# Substitutions in a minibinder against a peptidase M15A domain

The target is a peptidase M15A C-terminal domain-containing protein.

Target sequence: MQLSKHFTLSEMEKSQTATRKGISNKAGSGEIKNLTDLCYEVLEPVRAKFEKPIIITSGYRSPELCEAIGSKSTSQHAKGQAVDFEIAGVSNLQVALWIQNNCNFDQLILEFWKAEDKEPNSGWVHCSYKEGSNRKQVLTYSGGKTYKNGLT

Starting binder sequence: DLNSDDHYNFENTSLDREELSEVLARLARLVDVGRYASYITRIRAYIDAGDFAAAIVALFDMFDAAIRQETDPARARAIRREYKRFVRELQ

The two are predicted to dock like this:
């Protein structure tokens, strides 16, 4: 199912952990609508800016999949409201900076960021979109138990 | 929804014994094993006991130490590549 010009439902549901553990990871109609909003509000603008394919590393996560990877069942991934991604050859910091300055979003997290790397990137970009409730919260996670405010 | 934060959870159990053993082996080949012996012993003990969540946390500790300490550019790049692979496997 095509959600937008460059993004499919299949890539949003793809999970190596789900496959390894035999967990079904199928989004419902409400989650599909939310994923479509993400595509239009964040992913397609990013795709157009950087002119390179976006690699979706995690999109929809069923509640069972969330438990298996140690995240909460209340995760925005479980609502189809969040996506984790990267762009080969573009630093996650540069992508996150562009989103911060050019997109509407609820939460933007630079995940597992160790240092600015051109190749390979550390971690991924996490971005969520929630129509009517966007906080524009920006965080960086570099390990340990503490998230930092902003992109550092 | 006040709790929409998707931060990493230290209870992750997405990798099994064989997968975690492979991650440890790949990282151990990139470092001075003597310098990292306490990390390797602890991670191996968690894997052998079936405490895979603790093994994952201890692997993060070893990666963090190695990324901070290894100064050879080619080795540092290889360690960051293995870290990226490990992080990807948890998703």
């Amino acid at each position: 199912m095509q959600l937008s010009k460059h993004f499919t439902l299949s890539e949003m549901e793809k999970s190596q952990t789900a496959t390894r553990k035999g967990i079904s990871n199928k989004a419902g109609s409400g989650e599909i609508k939310n994923l479509t909003d993400l595509c239009y509000e964040v992913l397609e603008p990013v795709r157009a800016k950087f002119e390179k394919p976006i690699i979706i590393t995690s999109g929809y996560r069923s509640p069972e999949l969330c438990e298996a990877i140690g995240s909460k069942s209340t995760s925005q991934h479980a609502k189809g409201q969040a996506v984790d991604f990267e762009i080969a050859g573009v630093s996650n910091l540069q992508v996150a900076l562009w989103i911060q300055n050019n997109c509407n979003f609820d939460q933007l997290i630079l995940e597992f960021w160790k240092a600015e790397d051109k190749e390979p990137n550390s971690g991924w970009v996490h971005c969520s979109y929630k129509e009517g409730s966007n906080r524009k919260q920006v965080l960086t996670y570099s390990g340990g138990k503490t998230y930092k405010n902003g992109l550092t | 929804d006040l709790n929409s934060d998707d931060h990493y959870n230290f209870e992750n159990t997405s990798l099994d014994r064989e997968e975690l053993s492979e991650v440890l082996a790949r990282l151990a080949r990139l470092v001075d094993v003597g310098r990292y012996a306490s990390y390797i012993t602890r991670i191996r003990a968690y894997i052998d006991a079936g405490d895979f969540a603790a093994a994952i946390v201890a692997l993060f500790d070893m990666f963090d130490a190695a990324i901070r300490q290894e100064t050879d550019p080619a080795r540092a790049r290889a360690i960051r590549r293995e870290y990226k692979r490990f992080v990807r496997e948890l998703q």

All structures and binding effects here are computed, and would need confirming by experiment.

## F60L

Predicted binding by the F60L mutant far surpasses that of the starting design. Leucine, on binder helix 3, rests against target F112 as the phenylalanine did. Elsewhere, binder S14 gains contacts with target R20 and K21, and binder D6 changes partners. The smaller hydrophobic side chain may fit better beside F112, though the contacts hardly explain so large a gain. F60L is carried forward.

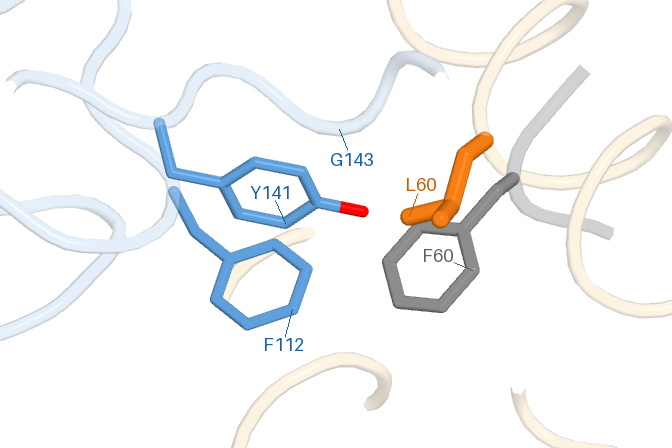
F60L, with the old side chain gray, the new one orange, and target F112, Y141 and G143 blue. Each close-up shows one of several predicted models, with close polar atoms joined by dashes; the text counts only contacts that most of the models share.

## D1E

With D1E, predicted binding comes out about equal to the best design so far. The N-terminal aspartate has no stable partner. The longer glutamate reaches target T146, but binder D6 and H7 lose interactions with target Y147, perhaps offsetting it. D1 stays.

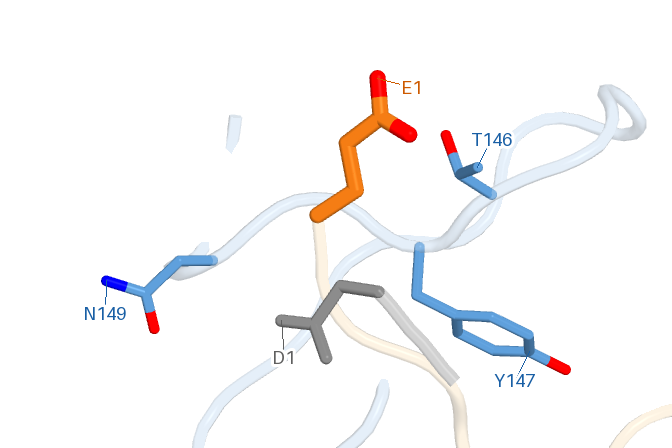
D1E beside target T146, Y147 and N149.

## E89D

After E89D, the computed affinity is about the same. The glutamate on binder helix 4 only grazes target T17 and R20, and aspartate does likewise while also brushing target Q16. Shortening a loosely engaged acid seems to cost little. E89 stays.

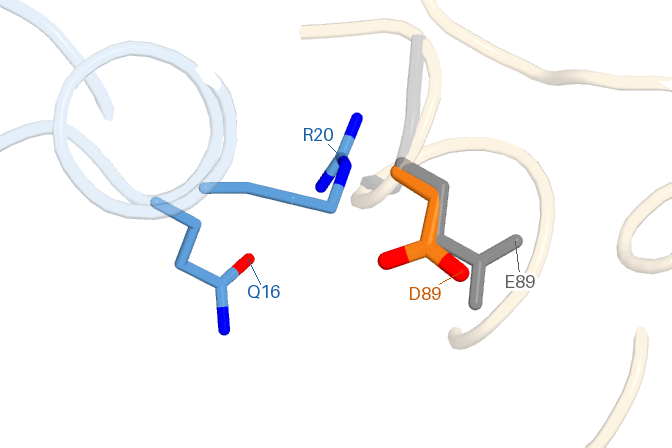
E89D near target Q16 and R20.

## L60K

L60K greatly worsens the predicted affinity. Lysine still lies against target F112, but binder S14 loses the contacts with target R20 and K21 that came with leucine. The likely penalty is for holding a charged group in a nonpolar spot, partly stripped of water. L60 stays.

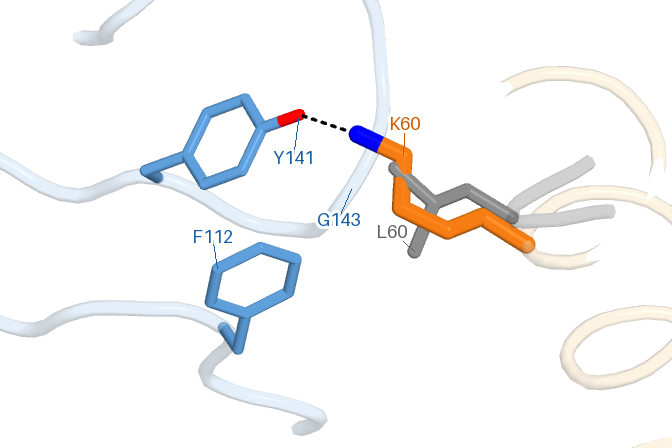
L60K with target F112, Y141 and G143.

## L90F

For L90F, modelled affinity improves over the best design so far. Both side chains meet target F112 from the end of binder helix 4, but a ring plausibly offers it a broader surface. Binder E89 also forms a salt bridge with target R20, and binder Y8 settles against target Y141, although binder S14 loses a hydrogen bond to R20. L90F is carried forward with F60L.

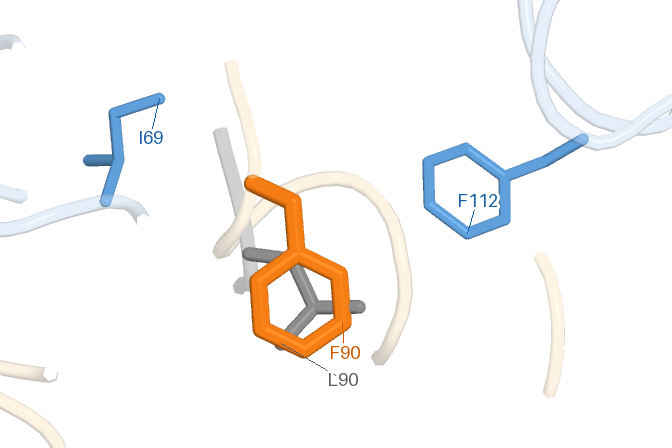
L90F beside target I69 and F112.

## F90M

Predicted binding by the F90M mutant trails that of the best design so far. Methionine still touches target F112, but the contacts just gained by binder E89 and Y8 disappear. Since both leucine and methionine fall short of phenylalanine, this position appears to reward a rigid aromatic ring beyond simple hydrophobicity. F90 stays.

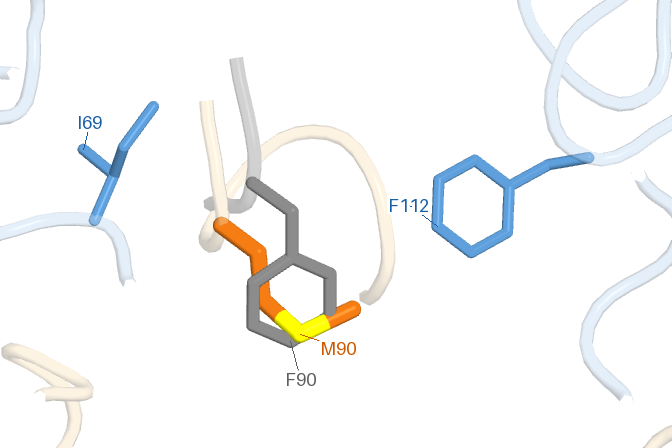
F90M beside target I69 and F112.

## D64R

With D64R, computed binding comes out far weaker than for the best design so far. The aspartate on binder helix 3 forms a salt bridge with target K114, and arginine puts a positive charge beside that same lysine. It finds a salt bridge to target D117 and a hydrogen bond to the target S142 backbone, but these apparently cannot make up for turning attraction into repulsion. D64 stays.

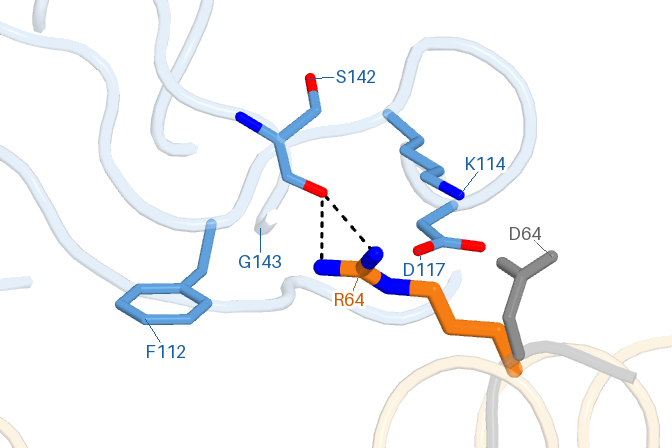
D64R near target K114, D117 and S142, with the old binder laid onto the new pose.

## E89I

After E89I, the predicted affinity is lower. With F90 in place, binder E89 pairs with target R20, whereas isoleucine only skims target T17, R20 and I69. Losing the charge is the likely cost, which fits the earlier tolerance of aspartate. E89 stays.

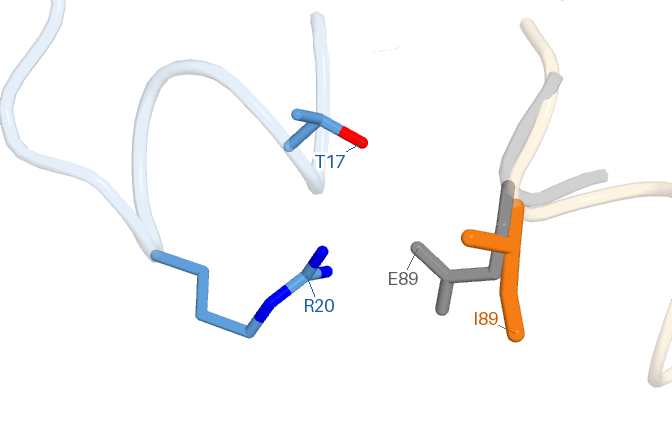
E89I near target T17 and R20.

## R88P

R88P sharply worsens the modelled affinity. The arginine makes only glancing contact with target T57, E86 and W124, and proline just brushes W124. Proline lacks the amide hydrogen needed for helical hydrogen bonding, so it probably distorts the end of binder helix 4. Consistent with that, binder K84 loses its salt bridge to target E86, and binder Q91 its backbone hydrogen bond to target S58. R88 stays.

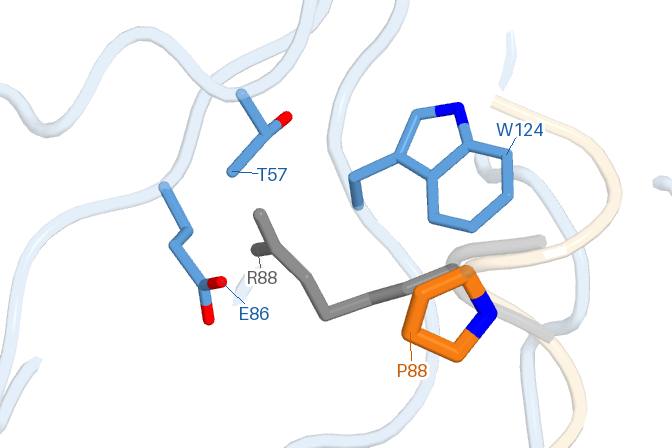
R88P with target T57, E86 and W124.

## N3G

The N3G mutant roughly retains the predicted affinity of the best design so far. Neither residue makes lasting contact with the target from this spot in the binder's N-terminal loop, so there seems little to lose in removing the side chain. N3 stays.

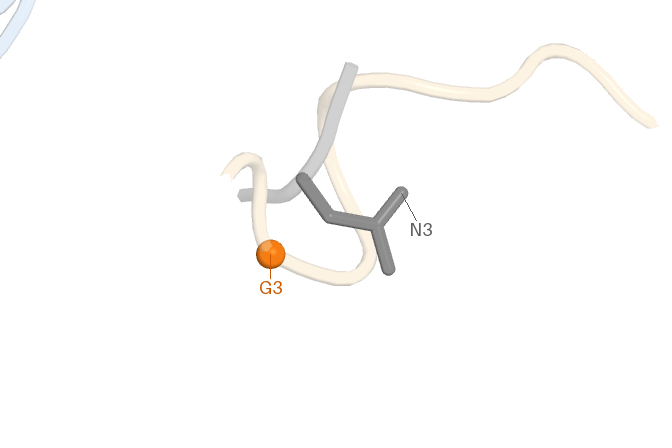
N3G, with no target residue close enough to draw.

## H7F and Q91E

Predicted binding by the H7F and Q91E mutant trails that of the best design so far. In the binder's loop, F7 leans on target K145, replacing the histidine's faint contacts with target G70, S71 and Y147. At the C-terminus, binder Q91 hydrogen-bonds to target T57 and D84. Glutamate keeps the T57 bond but sets a negative charge beside D84. That repulsion is a plausible cause, though the substitutions are not separated. Neither is kept.

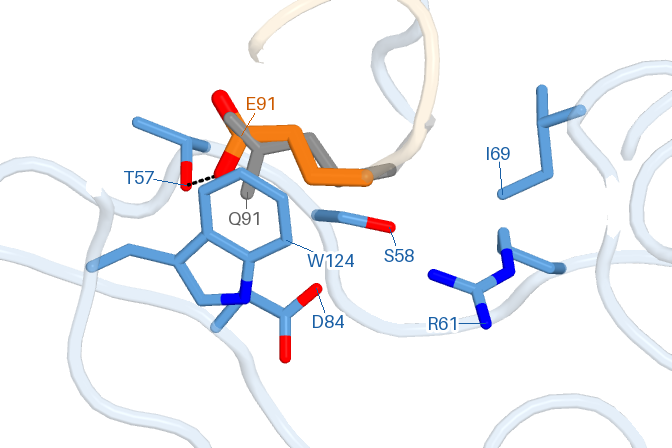
Q91E among target T57, S58, D84 and W124.

## L15I and R80E

With L15I and R80E, modelled binding comes out weaker. Binder loop position 15 gives up a marginal contact with target R20. On helix 4, binder position 80 stays against target E119, now placing acid beside acid, and binder Q91 loses its hydrogen bond to target D84. The charge reversal looks the likelier cause, but L15I may contribute. Neither is kept.

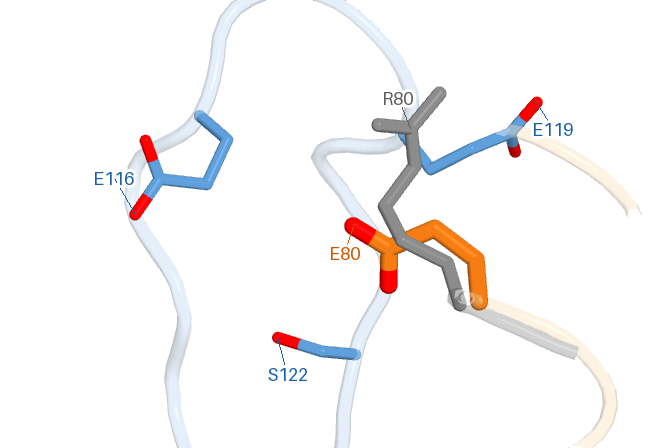
R80E near target E116, E119 and S122.

## D5E

After D5E, the expected affinity is essentially unchanged. The aspartate in the binder's loop has no regular partner, while glutamate reaches target R135 to form a salt bridge. An ion pair on a flexible loop may barely repay the cost of ordering and desolvating it. D5 stays.

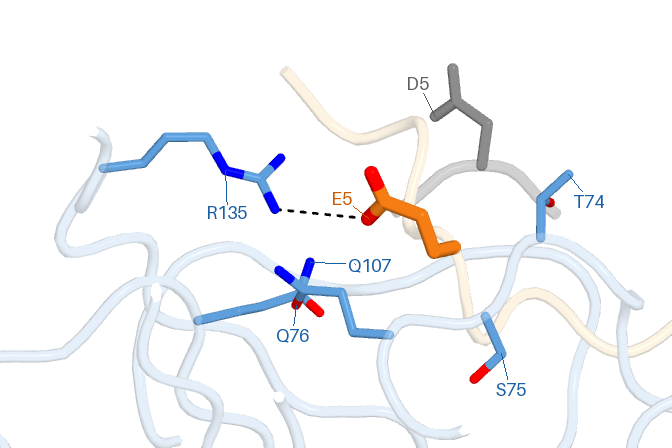
D5E near target Q76, Q107 and R135, with the old binder laid onto the new pose.

## D1M and E19Y

Together, D1M and E19Y roughly maintain the predicted affinity. Methionine brings the free N-terminus into light contact with target Q137 and N149. On binder helix 1, tyrosine gives up the glutamate's salt bridges to target R20 and K21 and finds no stable replacement. Either those bridges contribute little or the methionine compensates. Neither substitution is kept.

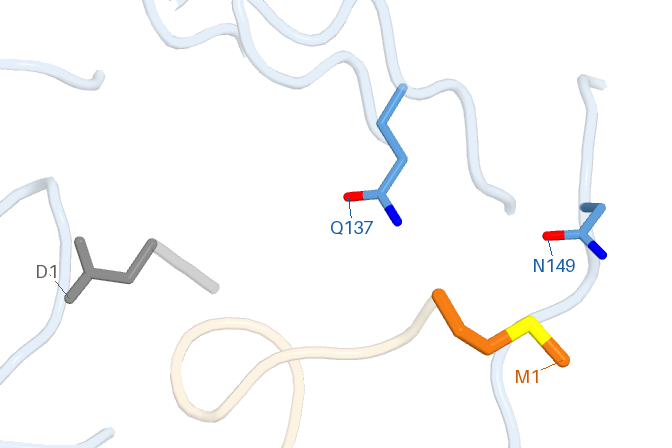
D1M near target Q137 and N149, with the old binder laid onto the new pose.

## K84R

For K84R, computed affinity stays about level with the best design so far. The lysine on binder helix 4 pairs with target E86 and hydrogen-bonds to the target backbone at N121 and G123. Arginine merely grazes target P120, N121 and S122. Meanwhile, binder N3 and D5 gain backbone hydrogen bonds to target Q107, which may balance the loss. K84 stays.

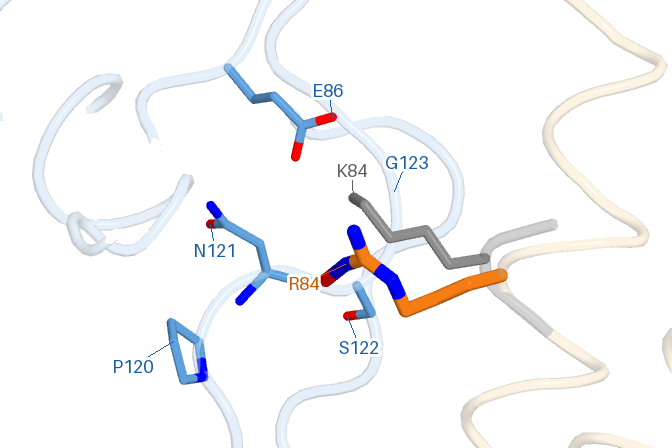
K84R with target E86 and the stretch from P120 to G123.

## Q91Y

Predicted binding by the Q91Y mutant falls far behind that of the best design so far. Tyrosine still sits against target T57, S58 and W124, but the glutamine's hydrogen bonds to target T57 and D84 are gone, as are those from its backbone to target S58 and R61. Together with the glutamate mutant, this suggests a site better suited to a neutral amide than to a bulky ring or an acid. Q91 stays.

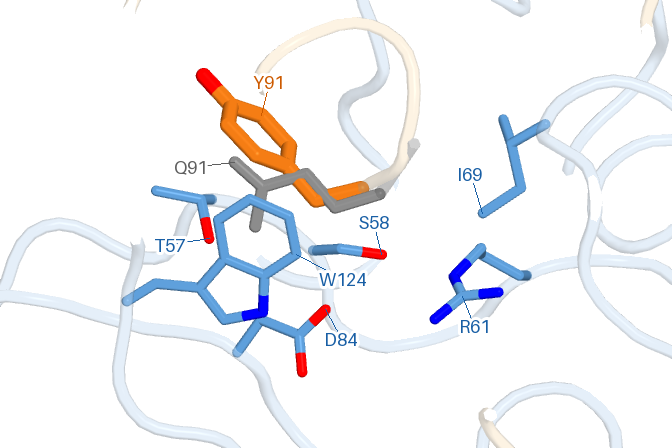
Q91Y among target T57, S58, R61, D84 and W124.

## N12H and R77H

With N12H and R77H, modelled binding comes out about equal to the best design so far. In the binder's loop, H12 touches target E67 without the asparagine's hydrogen bond. On helix 4, where R77 only brushed target E119, H77 bonds to that residue's backbone and also contacts target P120. The loss and gain may cancel. Neither substitution is kept.

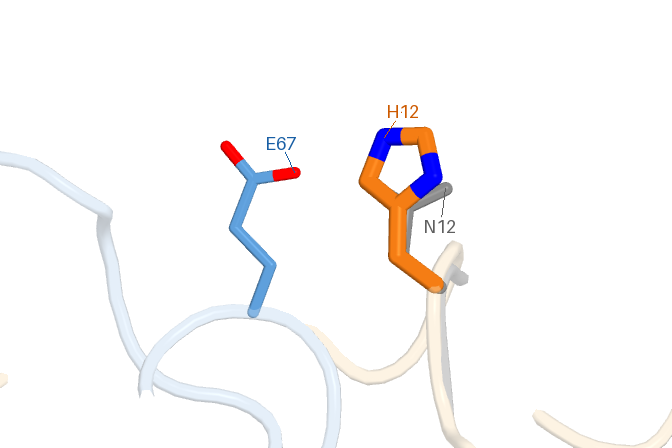
N12H beside target E67.

## V57Y and R68K

After V57Y and R68K, the predicted affinity is higher. Both lie on binder helix 3. Valine has no lasting target contact, whereas tyrosine reaches the target loop at G144 and K145. Position 68 stays unengaged with either residue. Binder L60 also meets target G143, and binder F10 gains a backbone hydrogen bond with target G70, while binder Q91 loses its bonds to target S58 and D84. The tyrosine's added surface is the likelier source of the gain, but no mutant isolates it. Both are carried forward.

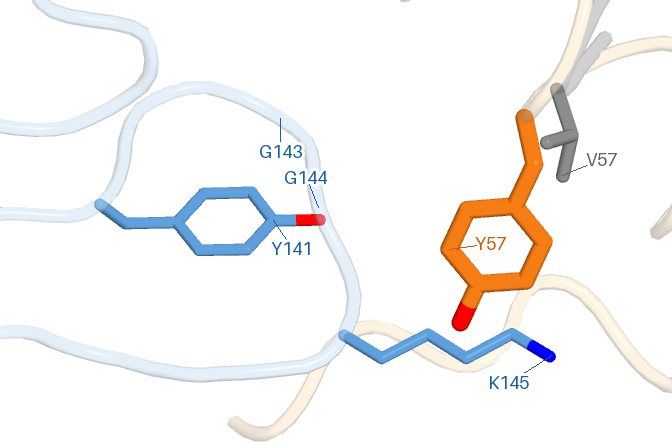
V57Y with target Y141, G143, G144 and K145.

## The final design and what the target favors

The best design overall carries F60L, L90F, V57Y and R68K. It is predicted to bind far better than the start, with a confidently modelled interface.

Final binder sequence: DLNSDDHYNFENTSLDREELSEVLARLARLVDVGRYASYITRIRAYIDAGDFAAAIYALLDMFDAAIKQETDPARARAIRREYKRFVREFQ

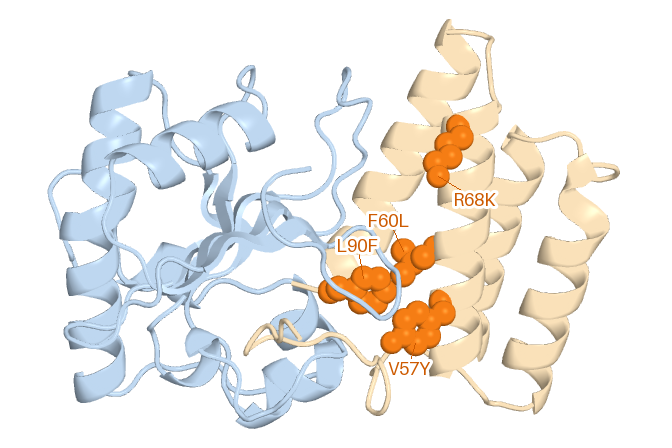
The final complex, with the target pale blue, the binder pale orange, and side chains that differ from the start as orange spheres.

The predictions favor a hydrophobic cluster around target F112, with leucine at binder position 60 and phenylalanine at 90. Binder Y8, F10, Y83 and V87 also surround that ring, though they are not varied. Shape seems to matter, since the preference between leucine and phenylalanine runs in opposite directions at 60 and 90. Tyrosine at 57, tested only alongside K68, extends the interface onto target G144 and K145.

Around this cluster, the predictions favor acids at binder positions 64 and 89, facing target K114 and R20, and glutamine at 91, beside target T57 and W124. Not every polar contact counts equally: mutants that lose salt bridges at binder positions 19 or 84, or add one at 5, come out about level, and the final design does without the bond from Q91 to target D84.

On the binder, the predictions argue against lysine at 60, arginine at 64, proline at 88, isoleucine at 89 and a bulky ring at 91. Acids at 80 and 91, next to target E119 and D84, also look best avoided, though that evidence comes only from paired substitutions.